Mutations in a minibinder against a ubiquitin-like domain-containing protein

The target was a ubiquitin-like domain-containing protein.

Target sequence: MFEEDEFDEDLEDVAEKTPSISAKTPIPPPVVKGKKINLFFMSTIGPGEKKEKLGINTGNRVGDIKTTVGNLFGLNSPDFHLSYGGVTMDEANPLQDYDVGDGDTVLLIPASTAG

Starting minibinder sequence: SLPEIYRRMALEIIEDLLRKNPSLRRNFARLRRFIAEGVSAAVLRADLHRAYMYLKRRLTPEEREDVERFMFRLLTVLIASAQ

Predicted starting complex, target first:
């Protein structure tokens, strides 16, 4: 219609956020205060290597991040673990317990059933 | 202790990394030795963590990419070995 709501962001800009995509698995709020960083998530489960960049808050719980990342990679949460620096991250802990930094890479490693 | 088949796989994986990246040989010398000795997956993962946390700010982009792939391959083997 009109563009008087340009400042308003009016949200009707479906071209920016197609409705079917953005709402699949939002990350719940952080459980502790953290800071926003970008992480790369990498998996070679299945054909080819896949690496995705995602903005996250370091106060977010690992389990909540895992759910979102699993949906992004087309993997079910129980089928993989998130590993940083060779350490499997506990789903109950906030991400910041593991000393991750901006631009770091987190690995999706197959759980006990990956063959 | 790491079963023989997984020890062989892990050794090949670290040797591939070090062949492509000879400059990292000192940084991974202990991990390579532990793999060859067949120490437990838990000890290997702890030493991998130590080495990575030192290196993560000291790698070129090409070295970082190679190390990330190496870590993925090694962890996949170590997790399989624990089943």
């Amino acid at each position: 219609m009109f563009e008087e709501d340009e400042f308003d962001e009016d949200l009707e800009d479906v071209a920016e956020k197609t409705p079917s995509i953005s709402a699949k698995t939002p990350i719940p709020p952080p459980v502790v205060k953290g800071k926003k960083i970008n992480l790369f998530f990498m998996s070679t489960i299945g054909p080819g290597e896949k690496k995705e960049k995602l903005g996250i808050n370091t106060g977010n719980r690992v389990g909540d991040i895992k759910t979102t990342v699993g949906n992004l990679f087309g993997l079910n949460s129980p089928d993989f673990h998130l590993s940083y620096g060779g350490v499997t991250m506990d789903e109950a802990n906030p991400l910041q317990d593991y000393d991750v930094g901006d631009g770091d890479t987190v690995l999706l490693i197959p759980a006990s059933t990956a063959g | 202790s790491l079963p023989e088949i997984y020890r062989r796989m892990a050794l090949e994986i670290i040797e591939d990394l070090l062949r492509k990246n000879p400059s990292l040989r000192r940084n991974f010398a202990r991990l390579r030795r532990f793999i060859a000795e067949g120490v437990s997956a838990a000890v290997l993962r702890a030493d991998l963590h130590r080495a990575y946390m030192y290196l993560k700010r000291r790698l070129t982009p090409e070295e970082r990419e190679d190390v990330e792939r190496f870590m993925f391959r090694l962890l996949t083997v170590l997790i399989a070995s624990a089943q």

All structures and changes in binding described here were computed, and none was measured.

Round 1 combined R45Q in binder helix 3 with F72M in helix 4, and the binder was predicted to be inferior to the starting design, which remained the reference. R45 had hydrogen-bonded to target T88 and the backbone of G86, whereas glutamine only grazed G86. F72 had rested against target M42, S43, T44, L107 and I109, and methionine retained all but I109. The round did not separate the two effects.

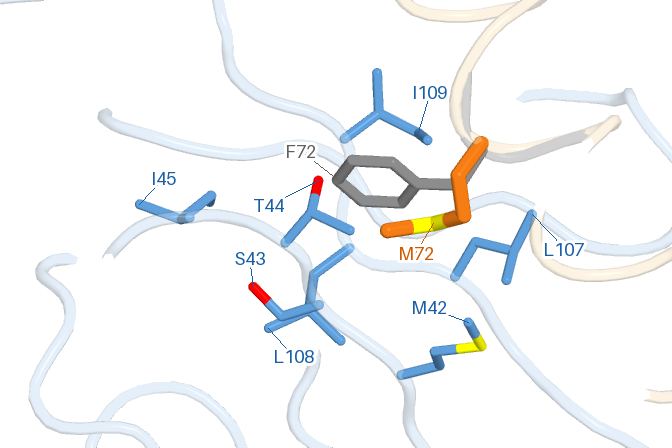
F72M near target M42, T44, L107 and I109, with the old side chain in gray, the new one in orange and target residues in blue. In every panel, a dashed line is a polar contact in that particular model; the text follows the consensus of the predictions, so the two can differ.

In round 2, predicted binding by the R45A variant trailed that of the reference by a wide margin. Alanine cannot form the side-chain hydrogen bonds that arginine made to target G86 and T88, and it scarcely reached G86. Binder F72 also lost contact with target L107, suggesting that the disturbance extended beyond the mutated site.

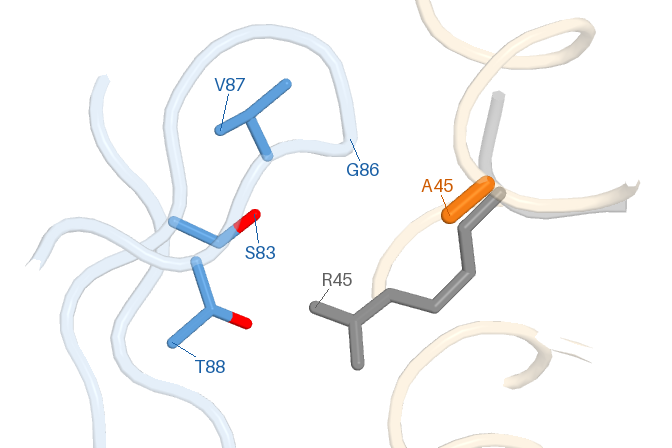
R45A beside target G86, V87 and T88.

In round 3, R45L appeared in the model to leave the binder worse at binding the target. Leucine likewise replaced the hydrogen bonds with only a marginal contact to target G86. Nonpolar bulk seemed a poor match for the backbone and hydroxyl groups there, and R45 was retained.

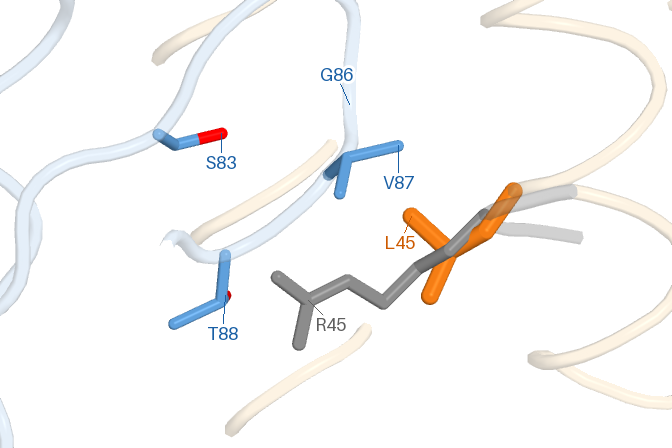
R45L beside target G86, V87 and T88.

Round 4 introduced E65M in helix 4, and modelled binding moved upward. Neither glutamate nor methionine made a persistent contact with the target, so the contacts did not explain the gain. Removing a negative charge near an acidic target, or stabilizing the helix, may have contributed. The E65M variant became the reference.

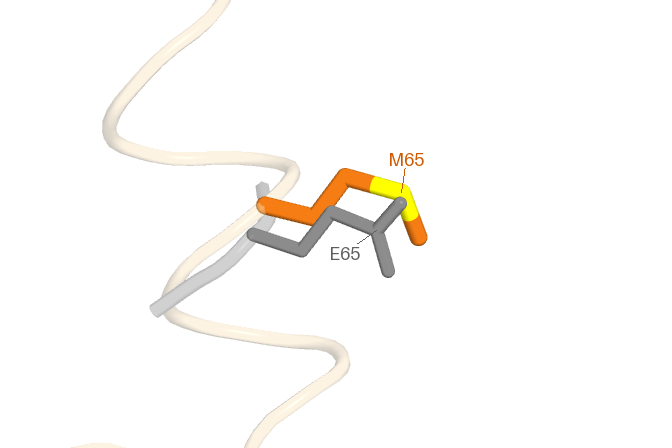
E65M, with no target residue close enough to be drawn.

Taken together, Y52S and F72H in round 5 appeared to disfavor predicted binding strongly. In helix 3, Y52 had lain against target Y84 and G85, and serine exchanged this packing for a hydrogen bond to the G85 backbone. H72 stayed in the site around target S43, T44 and I109 and added hydrogen bonds to T44 and the L108 backbone. The new bonds may not have repaid the loss of aromatic packing or the cost of burying polar groups, but neither mutation was tested alone. Both were discarded.

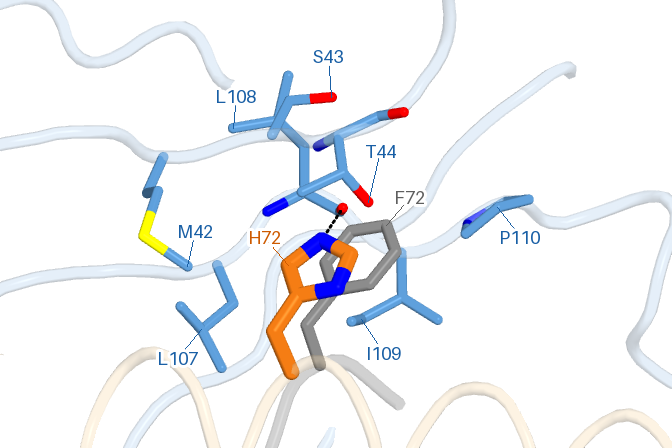
F72H among target M42, T44, L107, L108 and I109.

With M71L and F72N installed in round 6, the binder was predicted to be far inferior. In the reference, M71 in helix 4 covered target G85, while F72 contacted S43, T44, I109 and P110. The variant could not be placed reliably on the target, so its contacts were unknown. A small amide plausibly filled the phenyl ring's site poorly, although M71L may also have contributed.

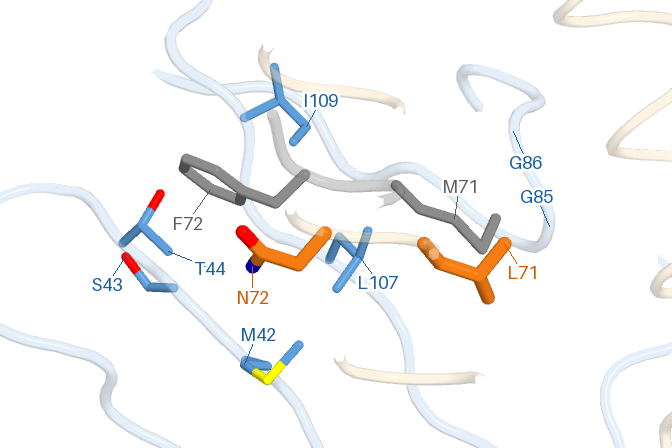
F72N and M71L with target M42, T44, G85, G86, L107 and I109.

Round 7 tested R45Q alone, and its predicted binding resembled that of the reference, which stayed unchanged. Glutamine again gave up the hydrogen bonds to target G86 and T88 and only brushed G86. Those bonds were therefore apparently dispensable in this background. Because alanine and leucine had fared worse, the position may prefer a long polar side chain. The result also implicated F72M in the round 1 loss, although that round had lacked E65M.

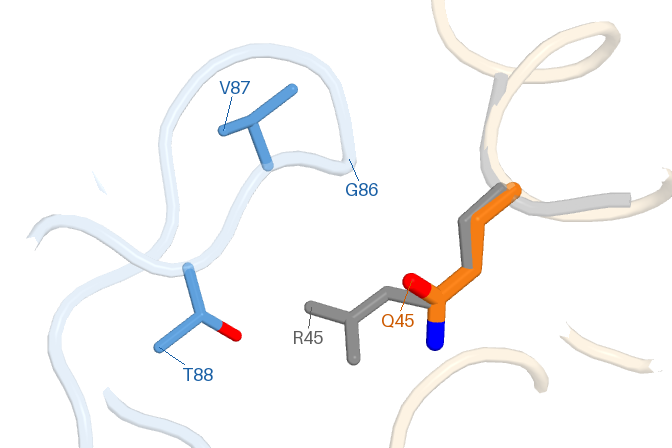
R45Q beside target G86, V87 and T88.

In round 8, L75V in helix 4 appeared in the model to leave the binder better at binding the target. Leucine had touched target G86 and I109, whereas valine touched only I109. The shorter side chain may have let the helix settle more comfortably while preserving a hydrophobic contact, though the contacts alone did not account for the gain. V75 joined M65 in the reference.

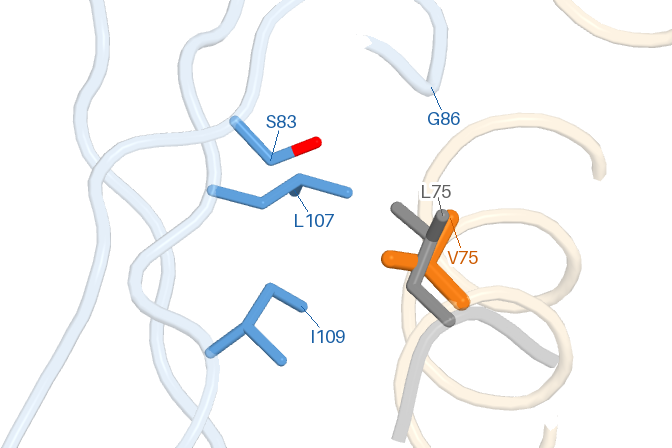
L75V near target S83, G86, L107 and I109.

Round 9 paired H49M with F72M, and modelled binding moved sharply downward. In helix 3, H49 had hydrogen-bonded to the backbone of target G85 and packed against G85 and V87, while F72 had spanned M42 to T44, L107, I109 and P110. No dependable binding arrangement emerged for the variant. Methionine cannot reproduce histidine's hydrogen bond, but with both positions changed, the loss could not be assigned to either.

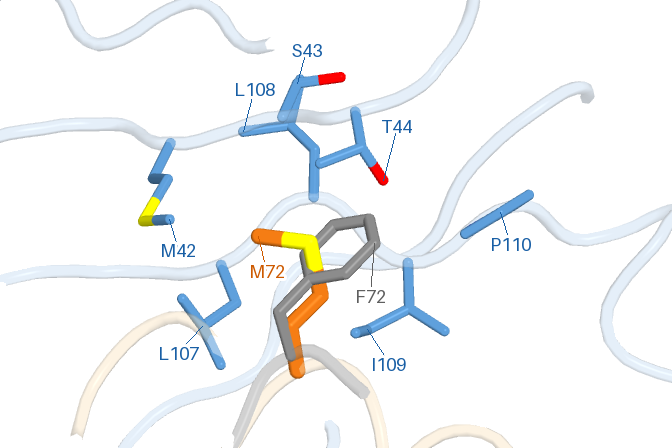
F72M among target M42, T44, L107, I109 and P110.

Taken on its own, F72E in round 10 appeared to disfavor predicted binding. Glutamate still touched target M42 and T44 and formed a hydrogen bond to T44, but it lost S43, L107, I109 and P110. Binder Q83 also lost its hydrogen bond to target S112. A carboxylate was probably ill suited to this largely hydrophobic patch, and F72 was retained.

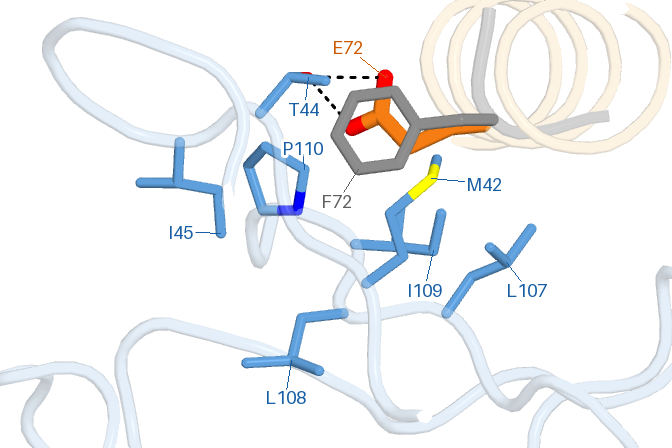
F72E near target M42, T44, L107 and I109.

With E68R installed in round 11, the binder was predicted to be much inferior. E68 in helix 4 had formed a salt bridge with target K51 and a hydrogen bond with T105, while packing against M42 and T105. Arginine preserved only the packing and placed a positive charge near the lysine, a likely source of repulsion. Elsewhere, binder R57 lost its salt bridge to target D104, and binder R69 and F72 lost packing against target E49 and S43, respectively.

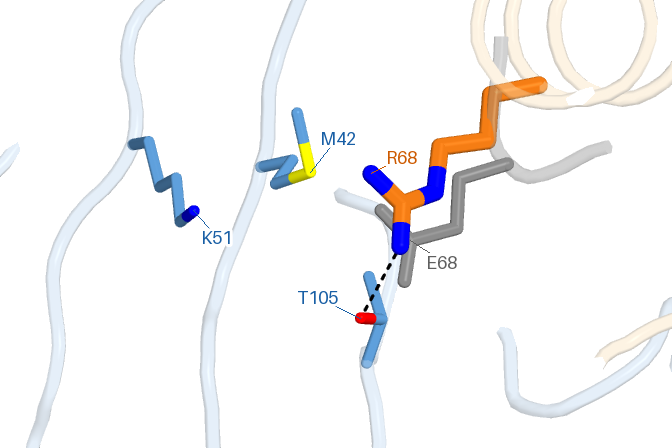
E68R beside target M42, K51 and T105.

In round 12, predicted binding by the variant carrying F72Y and I79V surpassed that of the reference. Tyrosine kept the phenylalanine contacts, added target L108, and hydrogen-bonded to the backbones of T44 and L108. Its hydroxyl could thus reach polar partners while the ring stayed on the hydrophobic patch. Farther along helix 4, V79 maintained the isoleucine's contact with target I109 and also touched S112. Either mutation could have supplied the gain, and both entered the reference.

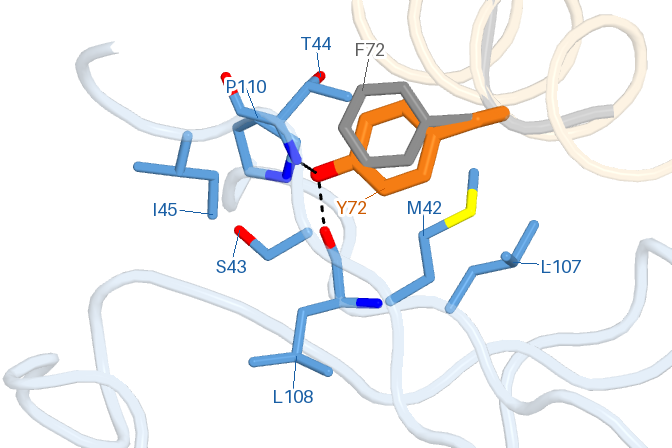
F72Y among target M42, T44, L107, L108 and P110.

In round 13, Y72I appeared in the model to leave the binder no better or worse at binding the target. Isoleucine contacted only target M42, L107 and I109, without the tyrosine's hydrogen bonds, and binder K56 lost its bond to the target D99 backbone. The tolerance of these losses suggested that suitable packing on the hydrophobic residues mattered more than an aromatic ring or hydroxyl. The reference kept Y72.

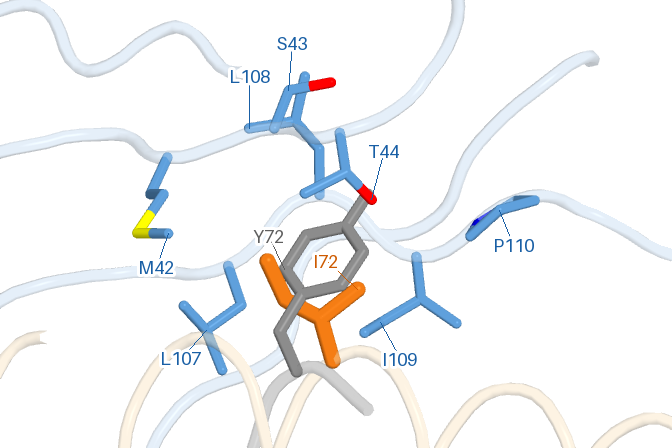
Y72I among target M42, T44, L107, I109 and P110.

Round 14 introduced E68G, and modelled binding moved far downward. Glycine abolished the salt bridge to target K51, the hydrogen bond to T105 and the side-chain packing, leaving only faint contact with M42 and L107. It may also have loosened helix 4. Together with E68R, this suggested that the glutamate's polar interactions were valuable.

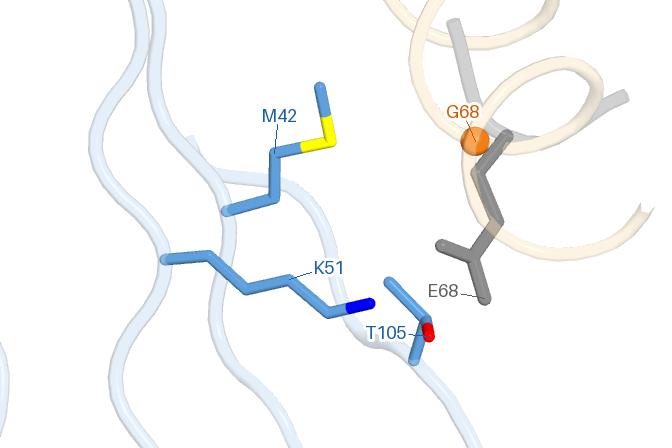
E68G beside target M42, K51 and T105.

Taken as a pair, L48M and R69E in round 15 appeared to disfavor predicted binding markedly. M48 in helix 3 packed against target G86, as leucine had. In helix 4, R69 had packed against target E49 and formed a salt bridge with it, whereas glutamate hardly reached E49 or M42. Binder H49 gained contacts with target Y84 and G85, without rescuing the variant. Charge reversal opposite E49 was a plausible cause, but it was not isolated from L48M.

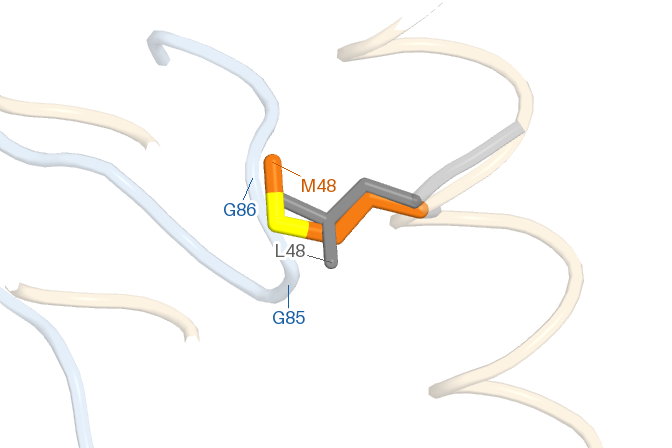
L48M beside target G85 and G86.

With L48S installed in round 16, the binder was again predicted to be far inferior. Leucine had covered target G86, but serine made only glancing contact, and new packing of binder R69 against target M42 did not compensate. Glycine leaves its backbone accessible, so a sizeable nonpolar side chain may have been needed to cover it, or to support the binder's own fold.

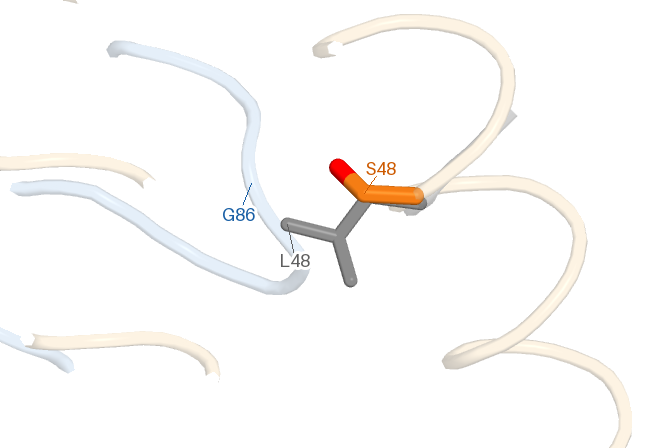
L48S beside target G86.

In round 17, predicted binding by the R69T variant trailed that of the reference. Threonine lost both the packing and the salt bridge with target E49 and only skimmed M42. This supported a role for a long, positively charged side chain at position 69. The decline was smaller than in round 15, where the charge had been reversed and L48 had also changed.

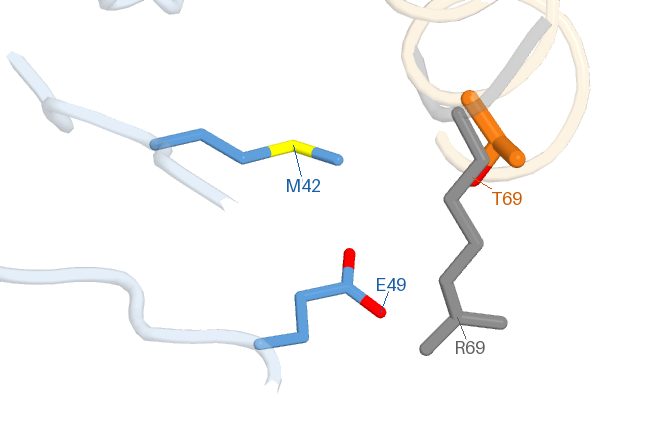
R69T near target M42 and E49.

In round 18, M53A in helix 3 appeared in the model to leave the binder worse at binding the target. Methionine had lain against target Y84, whereas alanine had no lasting target contact. The flexible, nonpolar side chain probably helped bury the tyrosine ring, and M53 was retained.

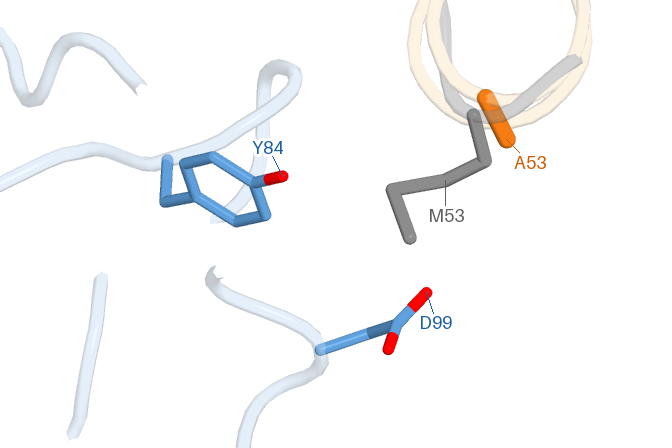
M53A near target Y84 and D99.

Round 19 combined E68Y and V75D, and modelled binding moved downward. Y68 kept the packing against target M42 and T105 and a hydrogen bond to T105, and it added L107, but the K51 salt bridge disappeared. D75 still touched target I109 and hydrogen-bonded to H81, at the likely cost of placing a charge beside a hydrophobic residue. Binder H49 and M65 gained contacts, while K56 and Y72 lost some. The separate effects were unresolved, and neither mutation was kept.

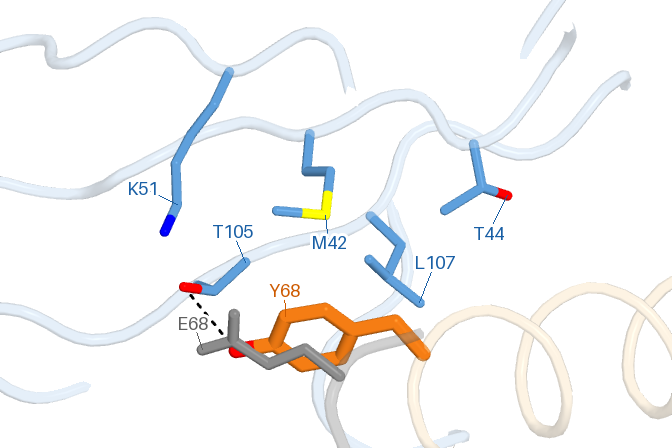
E68Y near target M42, K51, T105 and L107.

The best design was the round 12 reference, carrying E65M, F72Y, L75V and I79V. It was predicted to bind far better than the starting design, and its interface was modelled with confidence.

Final sequence: SLPEIYRRMALEIIEDLLRKNPSLRRNFARLRRFIAEGVSAAVLRADLHRAYMYLKRRLTPEERMDVERFMYRLVTVLVASAQ

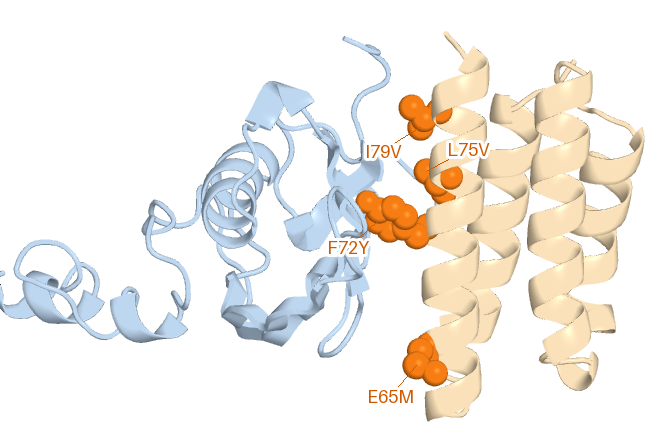
The final complex, with the target in pale blue, the binder in pale orange and side chains differing from the start as orange spheres.

Overall, the predictions favored a binder that covered the target's M42, L107 and I109 patch with hydrophobic side chains from helix 4. Tyrosine or isoleucine served at binder position 72, with valine at 75 and, in combination with Y72, at 79. Flanking charges were best kept complementary, with binder E68 facing target K51 and T105 and binder R69 facing target E49. Methionine was preferred to glutamate at 65, despite making no steady contact.

On helix 3, the predictions favored substantial nonpolar side chains at 48 and 53 to cover target G86 and Y84, and a long polar residue, arginine or glutamine, at 45. Binder H49, Y52 and M71 also lined the target's Y84 to V87 loop, but were changed only in pairs, so their individual importance remained uncertain. The changes to avoid were glutamate at 72, loss or reversal of the charges at 68 and 69, alanine or leucine at 45, and small side chains at 48 or 53. Extra hydrogen bonds did not by themselves ensure better predicted binding.